# Mutating a minibinder against an Mth938-like protein

The target is an Mth938-like domain-containing protein from Thermodesulfobacteriota, possibly a single domain of the full protein.

Target sequence: MAHIDDYSFGSMTIDGHAFHEDVTIVRGKAAGGWWRKSGHLAGIQDLKDVVAARPKVLVLGTGSSGLLQIDPALPGLLREQGIELIAQPTPQAVATFNRLAQQSLDVAGAFHLTC

The binder is an 81-residue minibinder.

Starting sequence: GEKLKVKVDKKRGRVNFTEEEGKIKVYMRYDKKSDRLEIAMEDKVFSEEELLKKIDTNEEAREVFGDKIEEIKEEVRRLLQ

Here is the predicted structure of the unmutated complex.
Amino acid sequence: MAHIDDYSFGSMTIDGHAFHEDVTIVRGKAAGGWWRKSGHLAGIQDLKDVVAARPKVLVLGTGSSGLLQIDPALPGLLREQGIELIAQPTPQAVATFNRLAQQSLDVAGAFHLTC
Amino acid sequence: GEKLKVKVDKKRGRVNFTEEEGKIKVYMRYDKKSDRLEIAMEDKVFSEEELLKKIDTNEEAREVFGDKIEEIKEEVRRLLQ
Repeated sequence: MAHIDDYSFGSMTIDGHAFHEDVTIVRGKAAGGWWRKSGHLAGIQDLKDVVAARPKVLVLGTGSSGLLQIDPALPGLLREQGIELIAQPTPQAVATFNRLAQQSLDVAGAFHLTC
Repeated sequence: GEKLKVKVDKKRGRVNFTEEEGKIKVYMRYDKKSDRLEIAMEDKVFSEEELLKKIDTNEEAREVFGDKIEEIKEEVRRLLQ
């Protein structure tokens, strides 16, 4: 079970490991280098590893100021795969991810770390 | 303004401006393979002149940015307006 220790603009520490790039947490494993086809928009094509893992919930952090946009089709496409989307500015998304993971919910995360 | 330090990670193409405690205030990353540029600022209280001077006088930062340096300066100016 992954735990987000700290988040600030451009930086996130997960299970004691620092990340300075956008990051995913899938099946309890954090990975940097989360790339989106468009830098300002998250779509289903950017979440292949998440979909393959079939979590119950994806927590998507939209940046420190919530400026990452979400493809309007994304919630419906995830729901078709049995995945509920919770999209929030990253400070709030951190709290949500940690709470759900502590409750042993099958949760994945994808976090934009800057604006 | 503030006394920002420039921290360069050439391997990852990252040029960050930090406060004394390492807190990132300006984040810049250029990935040469994908030609992808990211510039983000936590807020807009920084001197344009000081930021551009720190980029110009840091050889490692110039090496990261290469021929994108003028595009980066223009984006910094736009973000600080």

The site lies mostly on target loops, around F9 and G10, H20 and E21, W35 to G39, and H112 to C115. The binder meets it with strands 2, 3 and 4 and nearby loops. All structures and outcomes here come from computational prediction, and none is measured.

Each round mutates the current lead, initially the starting design, and only a variant that improves on it is carried forward.

## Round 1

Is the S34T+A40R+M41S variant predicted to bind more tightly than the current lead?

Prediction: No; binding is far weaker. Binder A40, on strand 4, rests against target F9 and T114, while binder S34 grazes target W35 and binder M41 grazes target F9 and C115. The variant cannot be placed reliably, so its contacts are unknown. Arginine may crowd alanine's space, but the mutations are not tested separately.

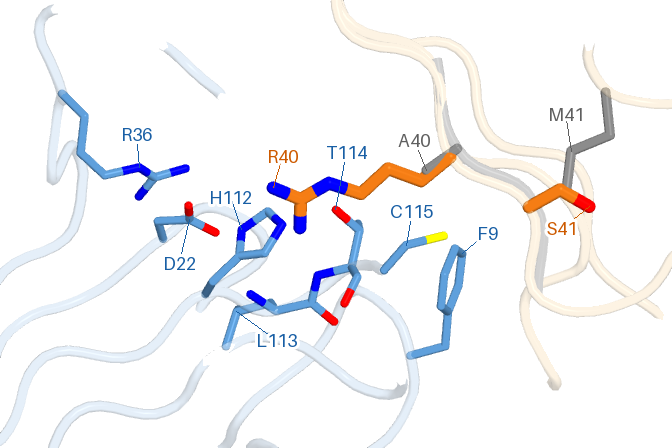
A40R+M41S overlaid on the lead's pose near target F9, T114 and C115, with old side chains gray, new ones orange and target residues blue. In every panel, a dashed line is a polar contact in that particular model; only those that persist from model to model count as bonds in the text.

## Round 2

Would the E42L variant be expected to bind less well than the current lead?

Prediction: Yes, far less well. Binder E42 lies in a loop against target F9. Leucine might seem a natural partner for an aromatic ring, yet no dependable complex emerges. Hydrophobicity alone apparently does not satisfy this position.

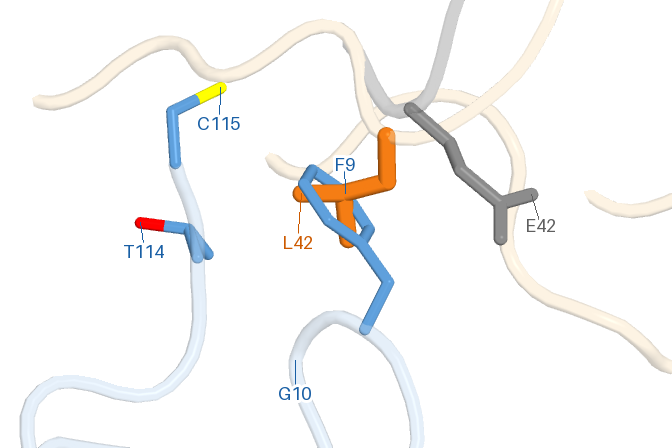
E42L overlaid on the lead's pose near target F9, G10 and C115.

## Round 3

If the current lead acquires Y27N+D31T+E38Q, which way does predicted binding move?

Prediction: Sharply downward. On strand 3, binder Y27 hydrogen-bonds to the backbone of target H20 and leans on target T114, while binder D31 skims target W35. Binder E38, on strand 4, hydrogen-bonds to target T114. The variant's position is uncertain. Asparagine lacks tyrosine's reach and glutamine lacks glutamate's charge, so either could contribute.

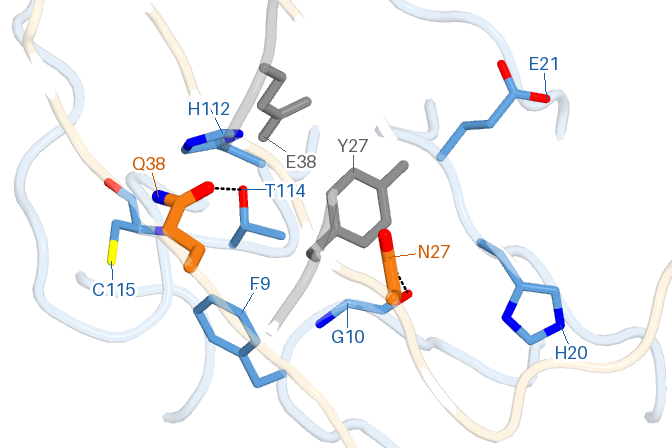
Y27N+E38Q with target H20, H112 and T114.

## Round 4

Does I24R tighten modelled binding relative to the current lead?

Prediction: No, it weakens binding greatly. Binder I24, in a loop, nestles against target F9 and G10, and with arginine the binder finds no settled position. A long, charged side chain probably suits this small nonpolar patch poorly.

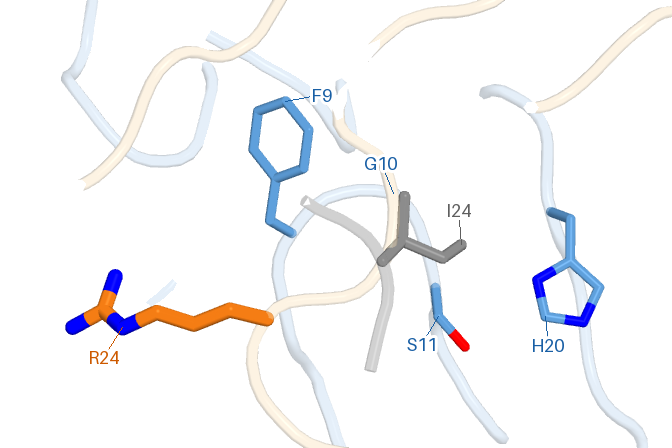
I24R overlaid on the lead's pose near target F9, G10 and S11.

## Round 5

Would R14K+R36Y+A40M be expected to bind less well than the current lead?

Prediction: Yes, by a wide margin. Binder R14, on strand 2, lies against target H20. Binder R36, on strand 4, rests on target W35 and hydrogen-bonds to the backbone of the target's own R36. Both change along with the small binder A40 beside target F9, and the resulting complex is too uncertain to single out a cause.

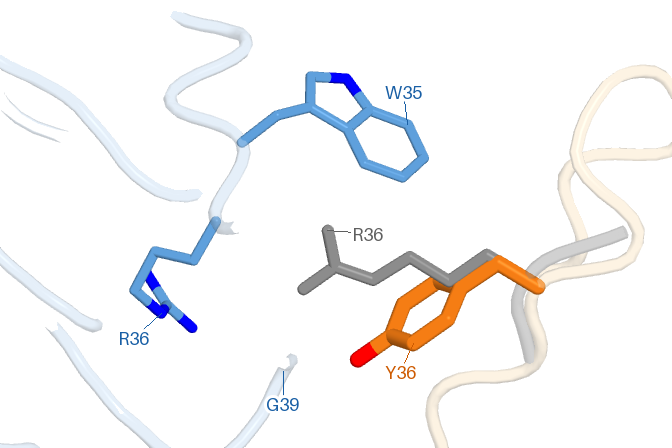
R36Y overlaid on the lead's pose near target W35, R36 and G39.

## Round 6

Where does predicted binding go if the current lead takes on R36G+E38S+M41K?

Prediction: Far downward. No reliable arrangement emerges for this altered strand 4. Glycine removes the side chain lying on target W35, serine may fall short of target T114, and lysine brings charge near target F9. Glycine can also loosen a strand, so several causes are plausible.

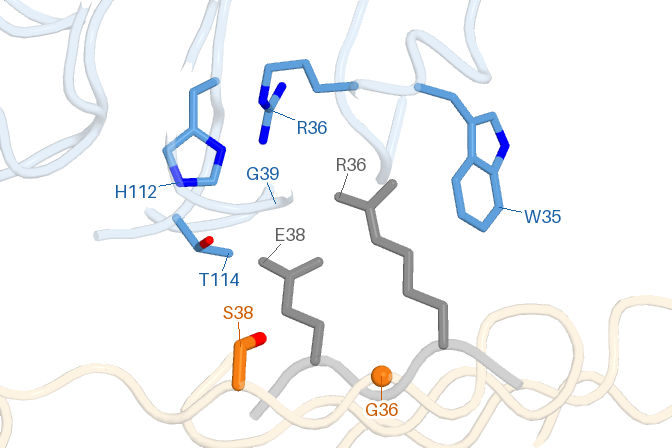
R36G+E38S overlaid on the lead's pose near target W35, R36 and T114.

## Round 7

Is R36M+E38Q+A40R predicted to bind more tightly than the current lead?

Prediction: No; binding is much weaker, and the placement is doubtful. These alternating strand 4 positions all face the target. Methionine could still cover target W35, but its side chain cannot donate arginine's hydrogen bonds. Charge is also removed beside target T114 and bulk added beside target F9, leaving the cause unresolved.

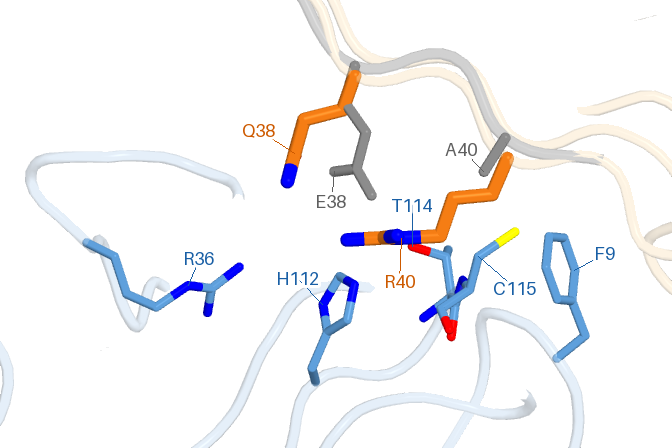
A40R+E38Q overlaid on the lead's pose near target F9, H112 and T114.

## Round 8

Would D31M be expected to bind less well than the current lead?

Prediction: Yes, much less well. Binder D31 only brushes target W35, yet methionine here leaves no trustworthy complex. So light a contact does not explain the loss. Aspartate may instead help shape the turn after strand 3.

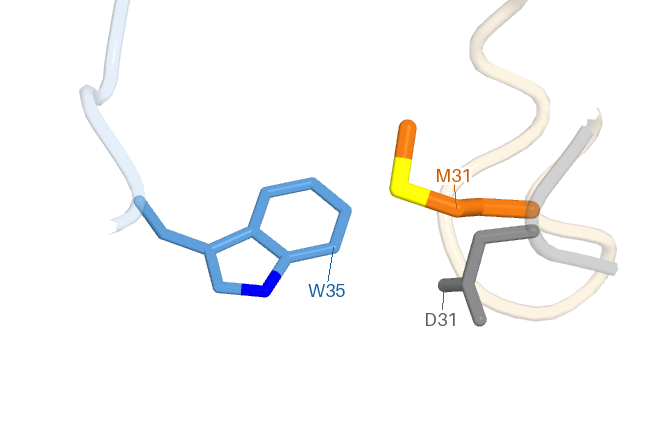
D31M overlaid on the lead's pose beside target W35.

## Round 9

If the current lead acquires R14D, which direction does modelled binding take?

Prediction: Steeply downward. Binder R14 lies along target H20, whereas the aspartate variant has no clear position on the target. A short acidic side chain probably covers the histidine poorly and may repel nearby target E21.

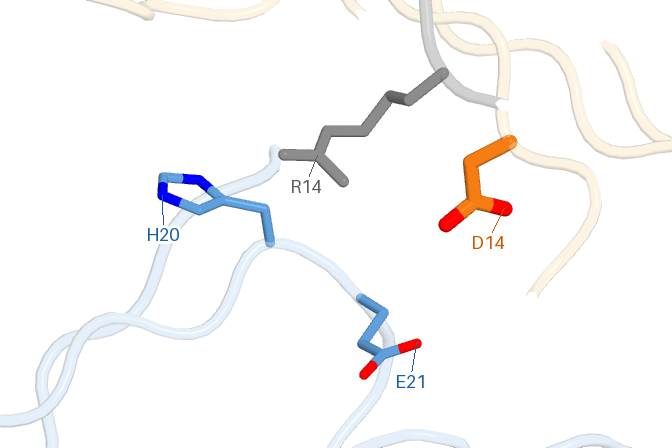
R14D with target H20 and E21.

## Round 10

Is the E42K variant predicted to bind more tightly than the current lead?

Prediction: No; binding is weaker. Lysine still lies against target F9, as glutamate does, so that contact does not explain the decline. The loss is smaller than with leucine, suggesting that this loop position prefers a flexible, charged side chain, especially an acidic one.

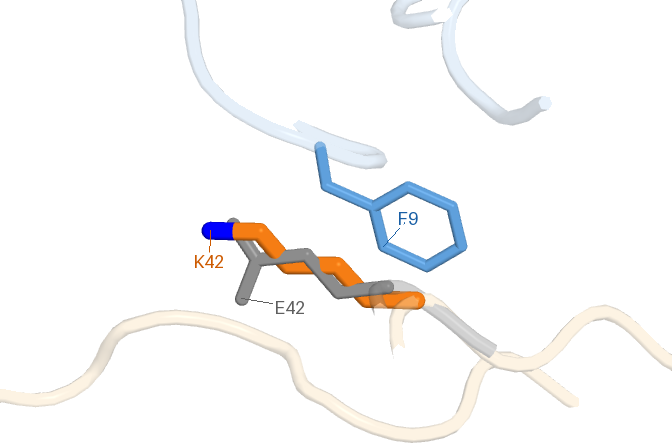
E42K beside target F9.

## Round 11

Would I24L+K25R+Y27F be expected to bind less well than the current lead?

Prediction: Yes, far less well, although each mutation is conservative. Leucine changes the branching against target F9 and G10, and arginine replaces a lysine that skims target F9. Phenylalanine lacks the hydroxyl that presumably bonds to the backbone of target H20. With no credible complex, that hydroxyl is only a suspect.

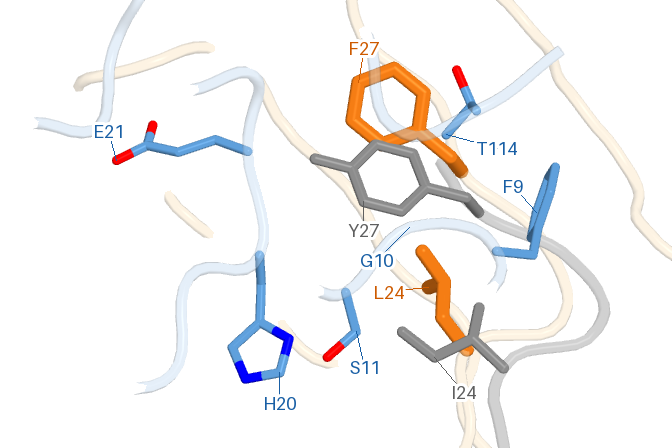
I24L+Y27F with target F9, G10, H20 and T114.

## Round 12

Which way does predicted binding shift if the current lead acquires E42F?

Prediction: Far downward. Phenylalanine could in principle stack with target F9, where binder E42 rests, but the variant cannot be positioned with confidence. Both hydrophobic replacements fare worse than lysine, which supports a preference for charge here.

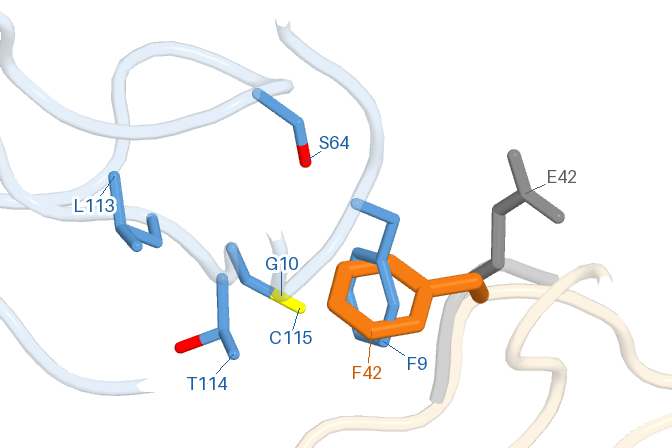
E42F overlaid on the lead's pose near target F9, L113 and C115.

## Round 13

Does K25R+Y27N+A40L give tighter modelled binding than the current lead?

Prediction: No, much weaker binding, with no dependable placement. Binder Y27 and A40 both touch target T114, and binder K25 sits near target F9. Shrinking the tyrosine while enlarging the alanine may spoil the fit, though these mutations cannot be judged individually.

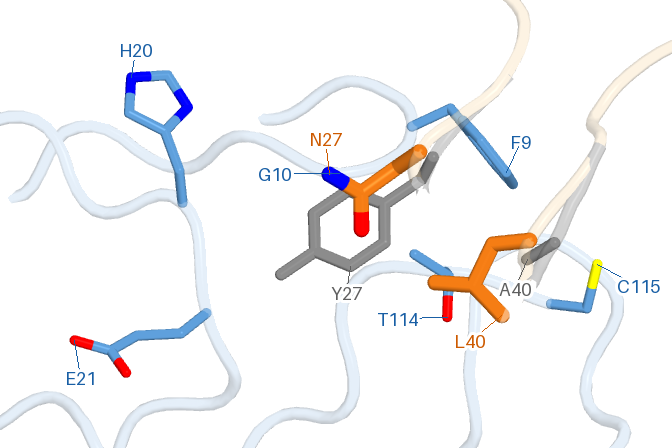
Y27N+A40L overlaid on the lead's pose near target F9, H20 and T114.

## Round 14

Would Y27T+R36V+E38S be expected to bind less well than the current lead?

Prediction: Yes, considerably less well. The original binder residues hydrogen-bond to target H20, R36 and T114, respectively. Threonine and valine suit strands, but all the replacements are shorter and may not span the gap. The complex is too uncertain to confirm this.

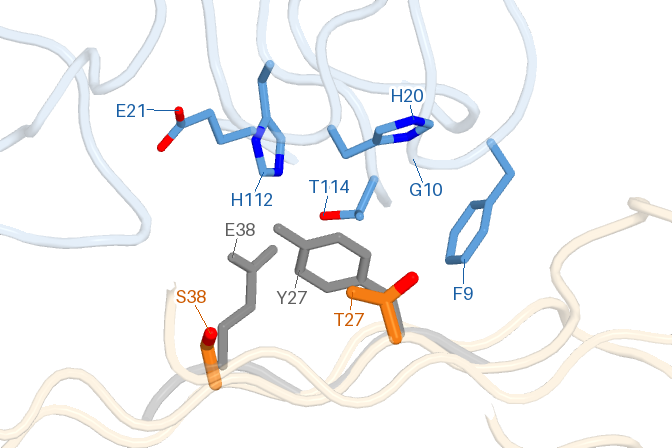
Y27T+E38S overlaid on the lead's pose near target H20, H112 and T114.

## Round 15

If the current lead takes on R14K alone, where does predicted binding move?

Prediction: Sharply downward. Where arginine lies against target H20, lysine hydrogen-bonds to its backbone. Meanwhile, binder Y27 loses its bond to that backbone, and binder E38 loses its bond to target T114. Lysine may compete with the tyrosine and shift the interface, so a new hydrogen bond need not be a net gain.

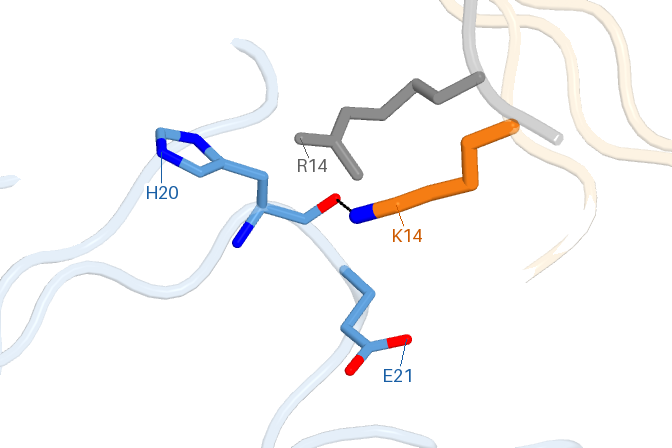
R14K with target H20 and E21.

## Round 16

Is R14D+Y27T+S34I predicted to bind more tightly than the current lead?

Prediction: No; binding is far weaker, and no convincing complex forms. Binder positions 14 and 27 both meet target H20, while position 34 grazes target W35. R14D causes a large loss alone, so little can be learned about its companions. The starting design remains the lead.

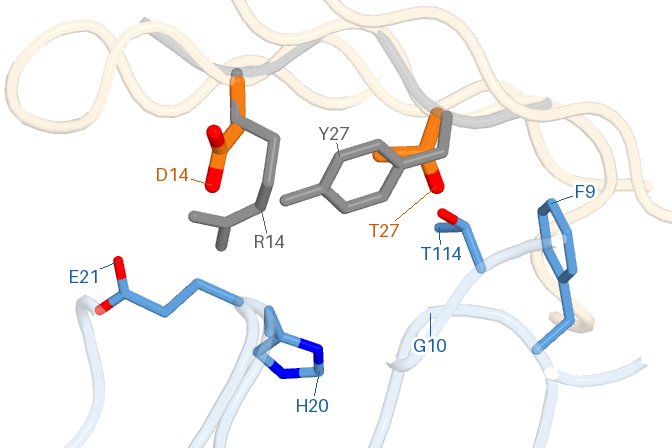
Y27T+R14D overlaid on the lead's pose near target H20, E21 and T114.

## Round 17

Would N16L be expected to bind less well than the current lead?

Prediction: No, it would bind better. Binder N16, on strand 2, has no lasting target contact, whereas leucine lightly touches target H20. It may add nonpolar cover beside the histidine, and it also favors strands more than asparagine does. This variant becomes the current lead.

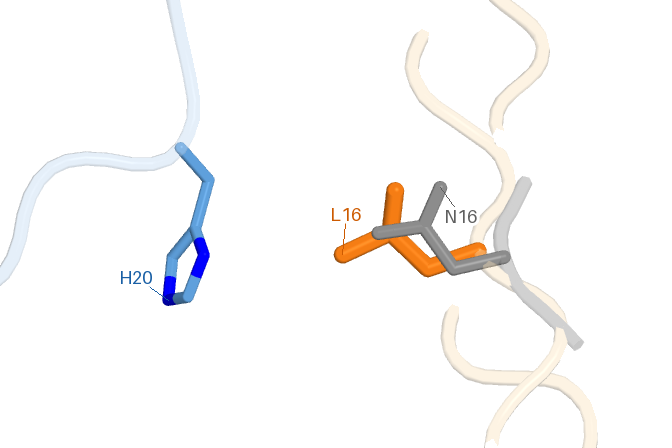
N16L beside target H20.

## Round 18

If the current lead, now carrying N16L, acquires R14I+L37I+I69T, which way does predicted binding move?

Prediction: Upward. Binder I14 rests against target H20 as arginine did, and binder S34 now sits against target W35. Binder positions 37, on strand 4, and 69, on helix 3, make no lasting target contact before or after. Isoleucine may cover the histidine without lysine's competing bond or aspartate's charge, but no mutation here is isolated. All three are carried forward.

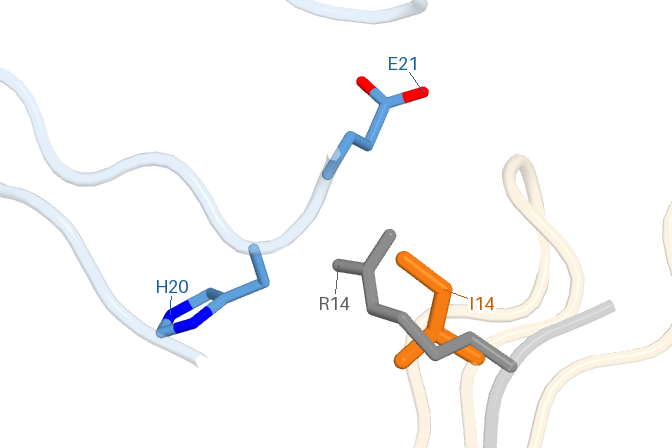
R14I with target H20 and E21.

## Round 19

Is I24V+R29Y+E38T predicted to bind more tightly than the current lead?

Prediction: No; binding is far weaker. Binder R29, on strand 3, touches target E21 and forms a salt bridge that tyrosine cannot make. Valine offers less surface to target F9 and G10, and threonine may not reach target T114. The variant has no reliable placement, so the cause stays open and the lead is unchanged.

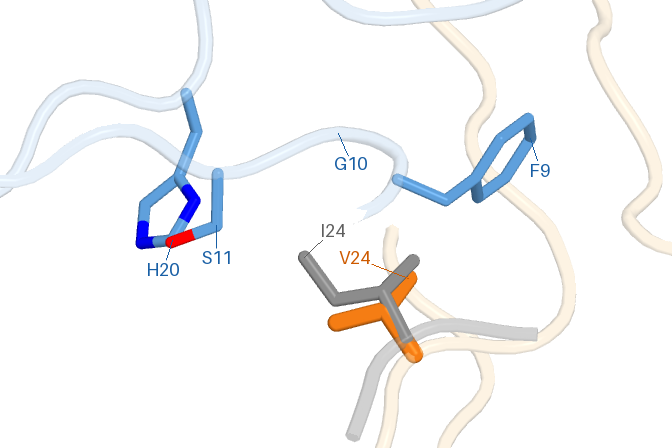
I24V overlaid on the lead's pose near target F9, G10 and S11.

## The resulting design

The best design is the round 18 variant, carrying R14I+N16L+L37I+I69T. It is predicted to bind far better than the starting design, with a confidently modelled interface.

Final sequence: GEKLKVKVDKKRGIVLFTEEEGKIKVYMRYDKKSDRIEIAMEDKVFSEEELLKKIDTNEEAREVFGDKTEEIKEEVRRLLQ

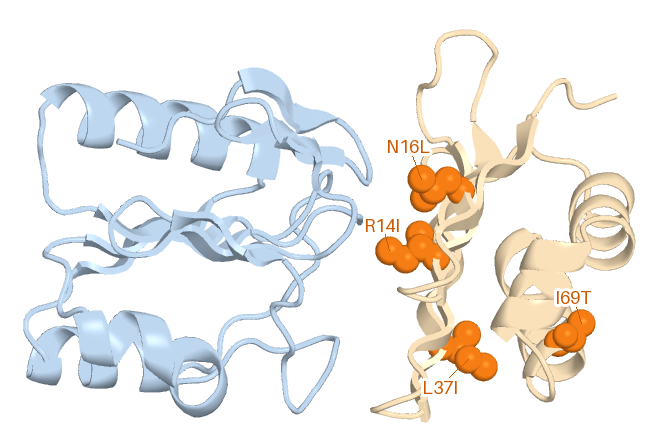
The whole final complex, with the target pale blue, the binder pale orange and side chains that differ from the start as orange spheres.

## What does this target want from a binder?

The predictions favor nonpolar cover for target H20, supplied by binder L16 and I14. Only the leucine's benefit is shown in isolation. Lysine and aspartate at binder position 14 are strongly disfavored.

Around target F9, the models favor binder I24, which also covers target G10, and a small residue at binder position 40, which also touches target T114. They disfavor arginine at binder position 24 and leucine, phenylalanine or, less severely, lysine in place of binder E42.

The favored design also keeps its polar links. Binder R12 and R29 form salt bridges with target E21, binder Y27 bonds to the backbone of target H20, and binder E38 bonds to target T114. Binder R36 bonds to the backbone of target R36 and K37 and, with binder S34, covers target W35. The evidence for binder positions 27, 29, 36, 38 and 40 comes from combined mutations, and binder R12 is never varied.

Overall, the predictions favor preserving these contacts and extending nonpolar contact beside target H20. They caution against assuming that a conservative swap, or a mutation at a lightly touching position such as binder D31, is harmless.